# Designing a minibinder for an archaeal response regulator

Target, an archaeal response regulator or one domain of it: MARILYVEDNLDTANAVKLILKSAGHEIELASNGKEGIEKAKSGFDLILLDIMLPDMSGWDIFGKLRNKGYSKKYAFLSAIPVSSERLAELKRAGVSGYITKPFTKEGLIEDVEKILK

Starting binder, a 65-residue miniprotein: SSDRIFLGLFEAFLELVPRQMKRFERELKKNPKGSKKYEKILREREYLIQKLRDWKEIPRRRFAQ

Predicted structure:
């Protein structure tokens, strides 16, 4: 259905998200840090999902590096960090298509990702 | 600006930390020592502690540029 890159350094979370989104028919590639994510993004995706707190850089930095390169149709965050409605509006004005919070349910994650992809 | 959005996200992360540490304390009390859940909660706590260590340095690098 969609080709998704997920940049996440927590192995438990990365594997869980991959299994959940694969069960919904999506193809998932993982990257465990920002450098790997930027390199893998070059192959092209429908969605790049970014954690914010990565060991080498922020997901916001990754978005900034990639958003005008045409490597992905959409960008979204998947993060435990809460955001105000004002911050979310700022992210969306910058070109971010969605913000998914941890923790998530299987069904909630699938719904959120599929809404972003529409 | 770009720096303002980053600093806001980092500030929100720092506000999250005490809440998560209290959650870990509650969950460790609820689960038997050595259980799979207990061990998972310990890994989550260590992961958050490591995030704090990693990210104490990054704001200084961005401001020193």
């Amino acid at each position: 259905m969609a080709r998704i890159l997920y940049v996440e350094d927590n192995l438990d979370t990365a594997n869980a998200v991959k299994l959940i989104l694969k069960s919904a028919g999506h193809e998932i590639e993982l990257a465990s840090n920002g450098k790997e994510g930027i390199e893998k993004a070059k192959s092209g995706f429908d969605l790049i999902l970014l954690d914010i707190m990565l060991p080498d850089m922020s997901g916001w930095d990754i978005f900034g590096k990639l958003r005008n390169k045409g490597y992905s149709k959409k960008y979204a965050f998947l993060s435990a960090i809460p955001v105000s409605s004002e911050r979310l509006a700022e992210l969306k004005r910058a070109g971010v298509s969605g913000y998914i919070t941890k923790p998530f349910t299987k069904e909630g994650l699938i719904e959120d990702v599929e809404k972003i992809l529409k | 600006s770009s720096d303002r959005i980053f600093l806001g996200l980092f500030e929100a992360f720092l506000e999250l930390v005490p809440r998560q540490m209290k959650r870990f304390e509650r969950e460790l009390k609820k689960n038997p020592k050595g259980s799979k859940k207990y061990e998972k909660i310990l890994r989550e706590r260590e992961y958050l502690i490591q995030k704090l260590r990693d990210w104490k340095e990054i704001p200084r690098r961005r401001f020193a540029q």

The site lies mostly in target loops, where hydrophobic Ile52, Met53 and Ile81 accompany acidic Asp9 and backbone groups available for hydrogen bonds. Target helices add Trp60, Asp61, Arg87 and Glu90. The binder meets this surface with two helices.

All structures and binding effects here are computed, and none is measured. Each variant is built on, and compared with, the best design so far.

## Leu9→Glu + Asp54→Val

Binder Leu9 rests against target Ile52, while binder Asp54 grazes target Pro55. Predicted affinity decreases sharply, and no reliable complex emerges. Burying a carboxylate beside Ile52 is probably costly, although the two replacements cannot be separated.

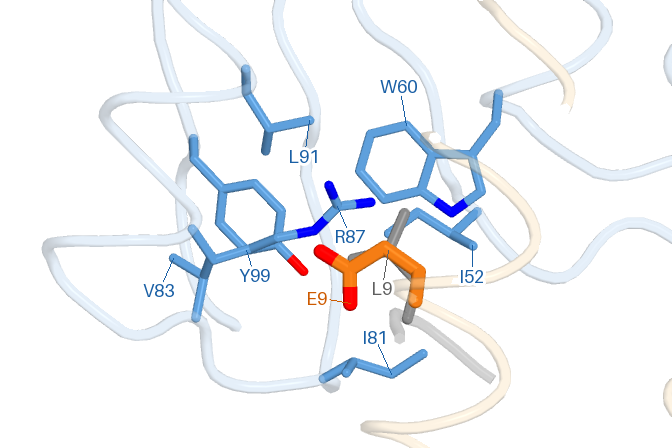
Leu9→Glu near target Ile52, Trp60 and Ile81, with the old side chain gray, the new one orange and target residues blue. These views use one predicted model apiece and draw its polar contacts as dashes; the description keeps to bonds found in a majority of the models.

## Ile5→Met + Phe6→Leu + Gly8→Gln + Phe13→Leu

Binder Ile5 touches target Trp60, and binder Phe6 target Ser58. Binder Gly8 brushes target Arg87, and binder Phe13 covers target Met53 and Ile81. This variant is expected to be a much weaker binder. Its placement is uncertain, perhaps because removing two rings leaves gaps in the packing.

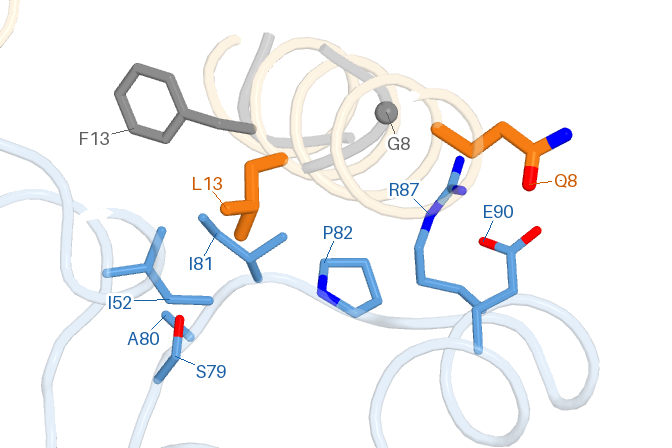
Phe13→Leu + Gly8→Gln, overlaid on the earlier pose, near target Ile81 and Arg87.

## Gly8→Asp + Ala12→Ser + Tyr47→Val + Trp55→Asn

Binder Gly8 and Ala12 make only glancing contacts. Binder Tyr47 hydrogen-bonds to target Glu8 and Asp9, and binder Trp55 lies against target Met53, Met57 and Ser58. By the model, binding becomes far less likely, with no dependable pose. Losing two large aromatic side chains plausibly strips the second helix of much of its grip.

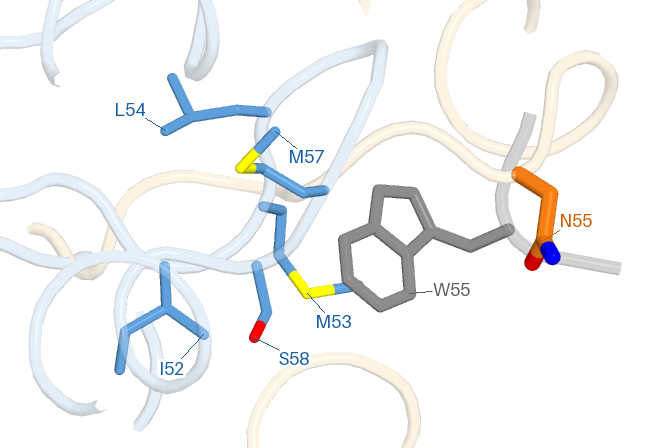
Trp55→Asn, overlaid on the earlier pose, near target Met53, Met57 and Ser58.

## Ala12→Asn

Binder Ala12 just reaches target Ile81 and Pro82. The replacement brings a large decrease in predicted affinity. The model cannot place the binder confidently, and alanine's slight contacts do not explain why.

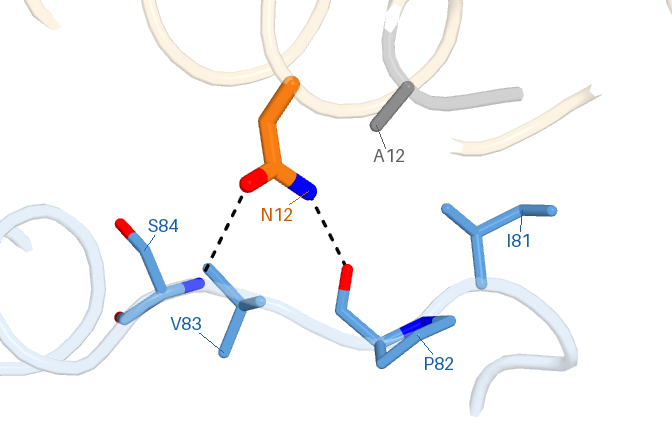
Ala12→Asn beside target Ile81 and Pro82.

## Phe13→Tyr

Binder Phe13 sits on target Met53 and Ile81, and tyrosine adds a hydroxyl to its ring. The result is expected to be a far weaker binder, with no trustworthy pose. This hydrophobic patch may offer the hydroxyl neither room nor a hydrogen-bond partner.

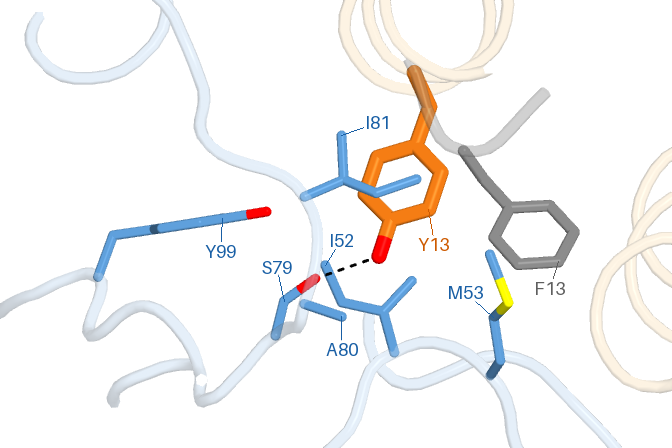
Phe13→Tyr near target Ile52, Met53 and Ile81.

## Phe6→Leu + Arg43→Gln

Binder Phe6 contacts target Ser58, and binder Arg43 forms a salt bridge with target Asp12. Predicted affinity is essentially unchanged, and the starting design is retained. Leucine only skims target Ser58, Trp60 and Asp61, while glutamine finds no lasting partner. The Arg43 salt bridge therefore seems dispensable.

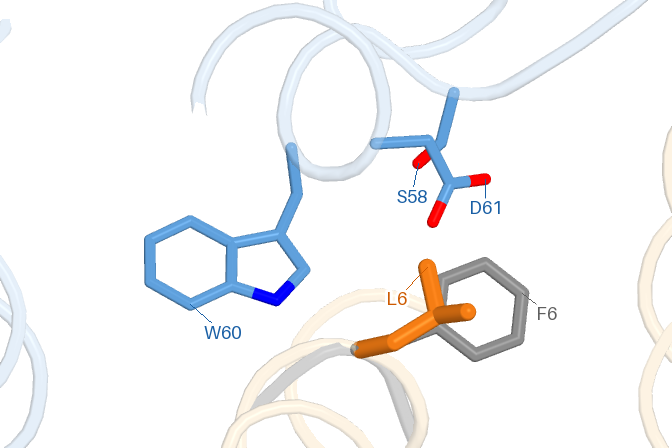
Phe6→Leu beside target Ser58, Trp60 and Asp61.

## Asp54→Asn

Binder Asp54 has only a faint contact with target Pro55. Predicted affinity increases, and this variant becomes the best design so far.

Asn54 hydrogen-bonds to the backbone of target Pro55, and binder Lys51 gains a salt bridge with target Asp51. Unlike a carboxylate, an amide can donate a hydrogen bond to a backbone carbonyl, which likely explains the gain. Removing a negative charge near an acidic loop may also help.

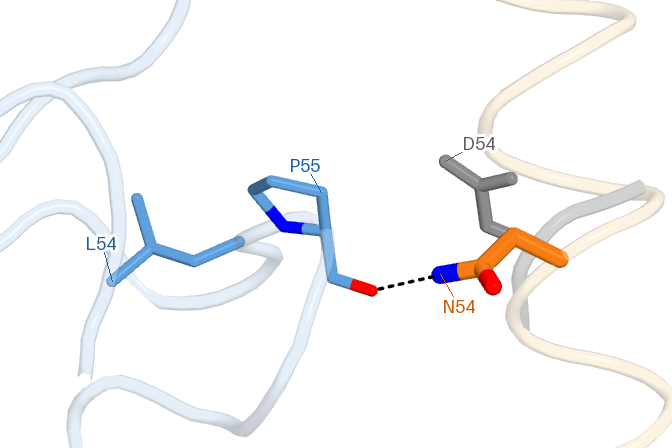
Asp54→Asn beside target Leu54 and Pro55.

## Leu9→Gln + Ala12→Val + Leu16→Arg + Arg19→Glu

Binder Leu9 contacts target Ile52 and Arg87, and binder Leu16 target Ala80. Binder Ala12 and Arg19 lightly touch target Pro82. The model finds this variant much less likely to bind and settles on no convincing arrangement. Exchanging two leucines for polar residues probably erodes the first helix's hydrophobic face.

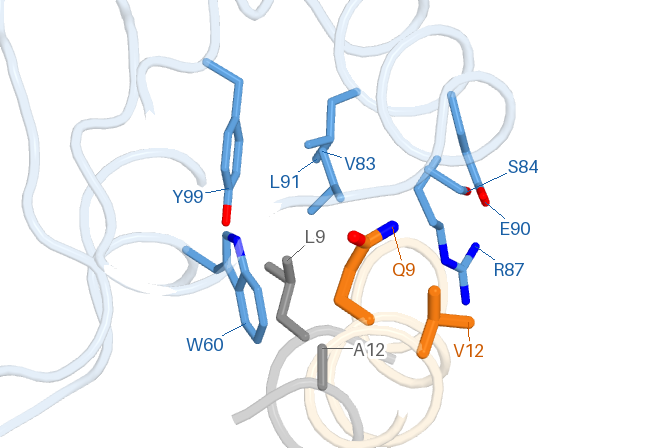
Leu9→Gln + Ala12→Val near target Trp60, Val83 and Arg87.

## Ala12→Asp

Binder Ala12 lies at the edge of target Ile81 and Pro82. With aspartate here, the design is expected to be a weaker binder.

The new side chain forms a salt bridge with target Arg87, and the first helix gains other contacts. However, binder Asn54 loses its hydrogen bond, binder Phe10 leaves target Met53, and binder Trp55 leaves target Met57. These losses may outweigh the new charge pair.

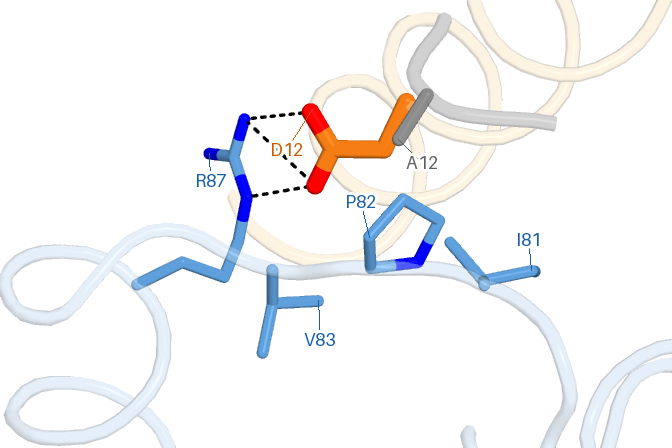
Ala12→Asp near target Pro82 and Arg87.

## Arg4→Lys + Ile5→Glu + Gly8→Ala + Leu9→Ile

Binder Arg4 pairs with target Glu90, and binder Ile5 leans on target Trp60. Binder Gly8 and Leu9 adjoin target Arg87, with Leu9 also on target Ile52. Predicted affinity decreases steeply, and the binding geometry is unresolved. Glutamate is the most suspect replacement, putting charge on a hydrophobic contact near target Glu90, but it is not tested alone.

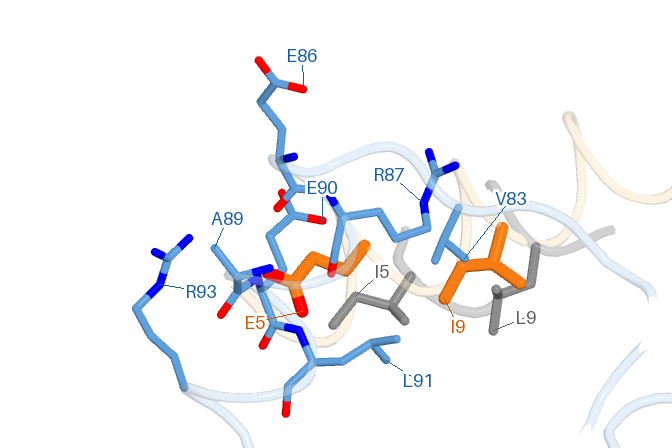
Leu9→Ile + Ile5→Glu, overlaid on the earlier pose, near target Arg87, Glu90 and Leu91.

## Phe6→Tyr + Pro59→Thr

Binder Phe6 rests on target Ser58, while binder Pro59 has no persistent target contact. This pair is expected to give a stronger binder and is carried forward.

Tyr6 reaches both target Ser58 and Trp60. Binder Leu9 also gains target Trp60 and binder Trp55 gains target Ile52, though a few other contacts disappear. Tyrosine may suit this partly polar edge. Thr59 makes no steady contact, but removing proline could relax the helix, so neither replacement can take sole credit.

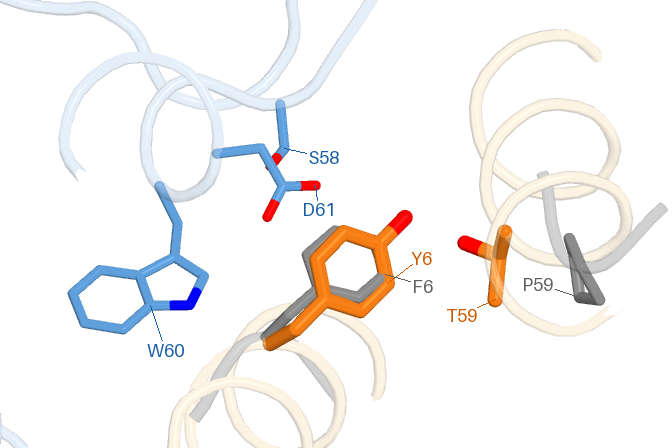
Phe6→Tyr + Pro59→Thr, with target Ser58, Trp60 and Asp61.

## Ala12→Val + Phe13→Val

Binder Ala12 grazes target Ile81 and Pro82, and binder Phe13 covers target Met53 and Ile81. By the model, the variant is less likely to bind. Both valines pack against those same partners, but binder Leu9 loses target Trp60. A small branched side chain probably fills the patch less completely than a phenyl ring.

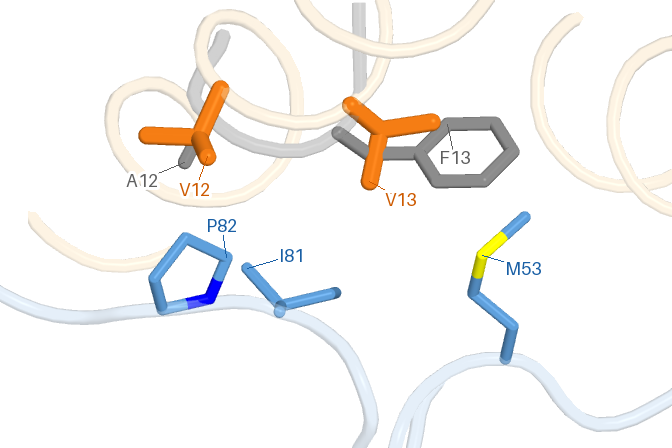
Phe13→Val + Ala12→Val near target Met53, Ile81 and Pro82.

## Tyr47→Phe + Arg62→Ser

Binder Tyr47 hydrogen-bonds to target Asp9 and touches target Asn10, while binder Arg62 forms a salt bridge with target Asp61. A large decrease in predicted affinity follows. Phenylalanine keeps the Asn10 contact but lacks the bonding hydroxyl, and serine has no stable partner. Leaving two target aspartates without these interactions is the likely cost.

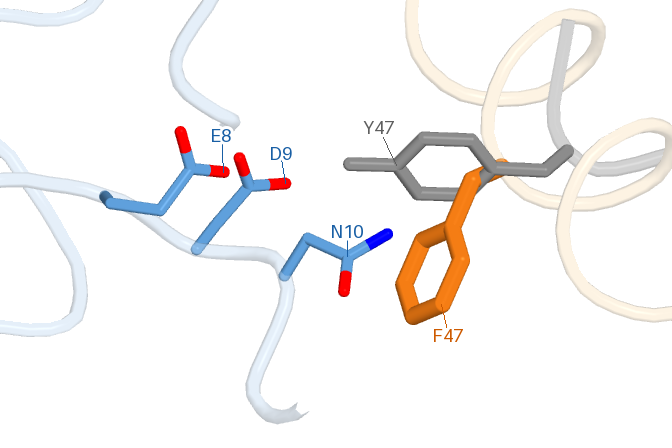
Tyr47→Phe beside target Glu8, Asp9 and Asn10.

## Tyr6→Trp + Phe13→Pro

Binder Tyr6 contacts target Ser58 and Trp60, and binder Phe13 contacts target Met53 and Ile81. The variant is expected to be a much weaker binder, and no credible complex forms. Proline removes a ring and probably disrupts the helix, so the result says little about tryptophan at position 6.

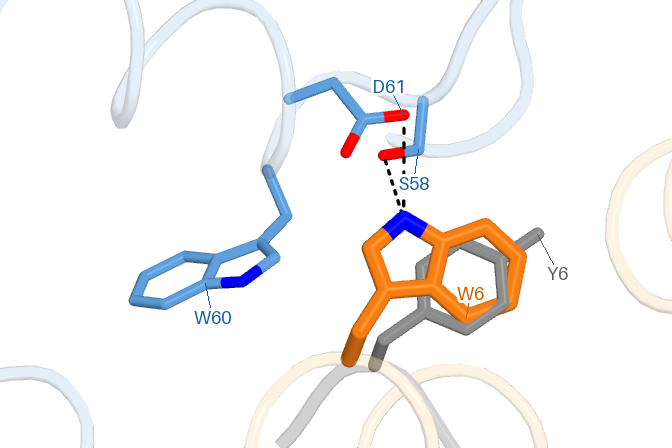
Tyr6→Trp beside target Ser58, Trp60 and Asp61.

## Tyr6→Thr + Arg62→Gln

Binder Tyr6 spans target Ser58 and Trp60, next to target Asp61, the partner of binder Arg62. Binding is far less likely by the model. Threonine scarcely reaches target Trp60 and Asp61, glutamine offers Asp61 only a neutral hydrogen bond, and binder Trp55 loses target Ile81. Reduced packing and the lost charge pair may both contribute.

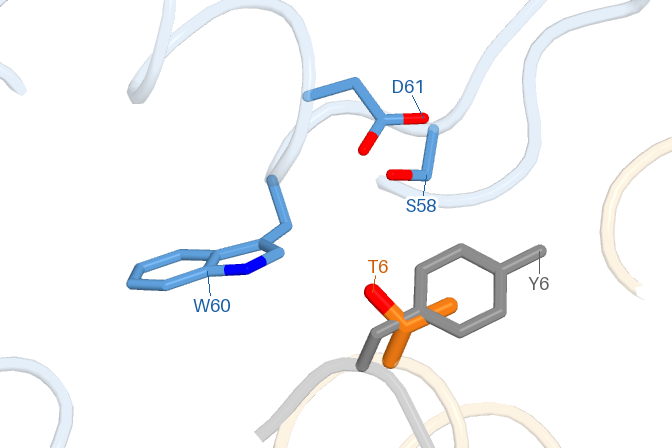
Tyr6→Thr beside target Ser58, Trp60 and Asp61.

## Ile5→Gln + Lys51→Glu + Trp55→Asn + Ile58→Tyr

Binder Ile5 touches target Trp60 and Glu90, and binder Lys51 bonds to target Asp9 and the Met53 backbone. Binder Trp55 covers target Ile52, Met53 and Ile81, while binder Ile58 meets target Asp56 and Met57. Predicted affinity decreases greatly, leaving the pose undefined. Reversing a charge beside Asp9 and removing the tryptophan are both plausible causes.

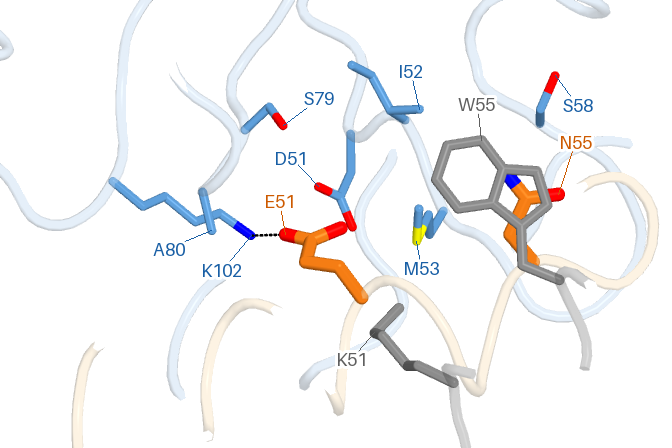
Trp55→Asn + Lys51→Glu near target Asp51, Ile52 and Met53.

## Ala12→Asp + Tyr38→His + Lys56→Thr + Ile58→Gln

Binder Ala12 skims target Ile81 and Pro82, and binder Ile58 lies against target Asp56 and Met57. Binder Tyr38 and Lys56 have no steady partners. Predicted affinity increases, and all four replacements are kept.

Binder Asp12 pairs with target Arg87, which also hydrogen-bonds to the backbone of binder Gly8. Binder Gln58 bonds to the backbone of target Leu54 and Pro55 while still touching Met57. His38 and Thr56 remain without regular target contacts.

Ala12→Asp alone lowered predicted affinity in an earlier background. Here binder Asn54 keeps its hydrogen bond, perhaps because Gln58 helps hold the second helix against the loop, although no variant isolates that effect.

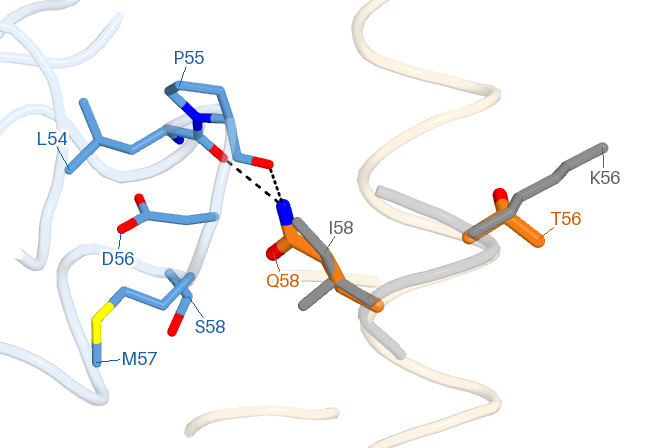
Ile58→Gln + Lys56→Thr, with target Leu54, Pro55 and Met57.

## The best design overall

The best design carries Phe6→Tyr + Ala12→Asp + Tyr38→His + Asp54→Asn + Lys56→Thr + Ile58→Gln + Pro59→Thr. Its interface is modelled confidently, and it is expected to be a much stronger binder than the starting design.

Its sequence: SSDRIYLGLFEDFLELVPRQMKRFERELKKNPKGSKKHEKILREREYLIQKLRNWTEQTRRRFAQ

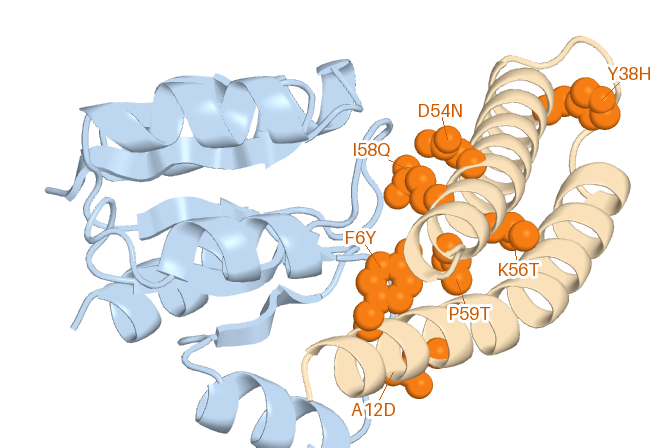
The whole complex, with the target pale blue, the binder pale orange and side chains that differ from the start as orange spheres.

## What this target wants from a binder

The predictions favor a hydrophobic center, with binder Leu9, Phe13 and Trp55 covering target Ile52, Met53 and Ile81. Beside it, binder Ile5 and Tyr6 pack against target Trp60.

Around this center, they favor matched polar groups. Amides at binder positions 54 and 58 engage the target backbone at Leu54 and Pro55. Binder Tyr47 and Lys51 serve target Asp9, and binder Arg62 pairs with target Asp61. An aspartate at binder position 12 can pair with target Arg87, but is favored only in combination with other replacements.

The predictions argue against polar or smaller side chains in the center, even an added hydroxyl on binder Phe13, and against removing the partners of target Asp9 and Asp61. Most of these cautions rest on combined replacements, so they are firmer for regions than for single residues.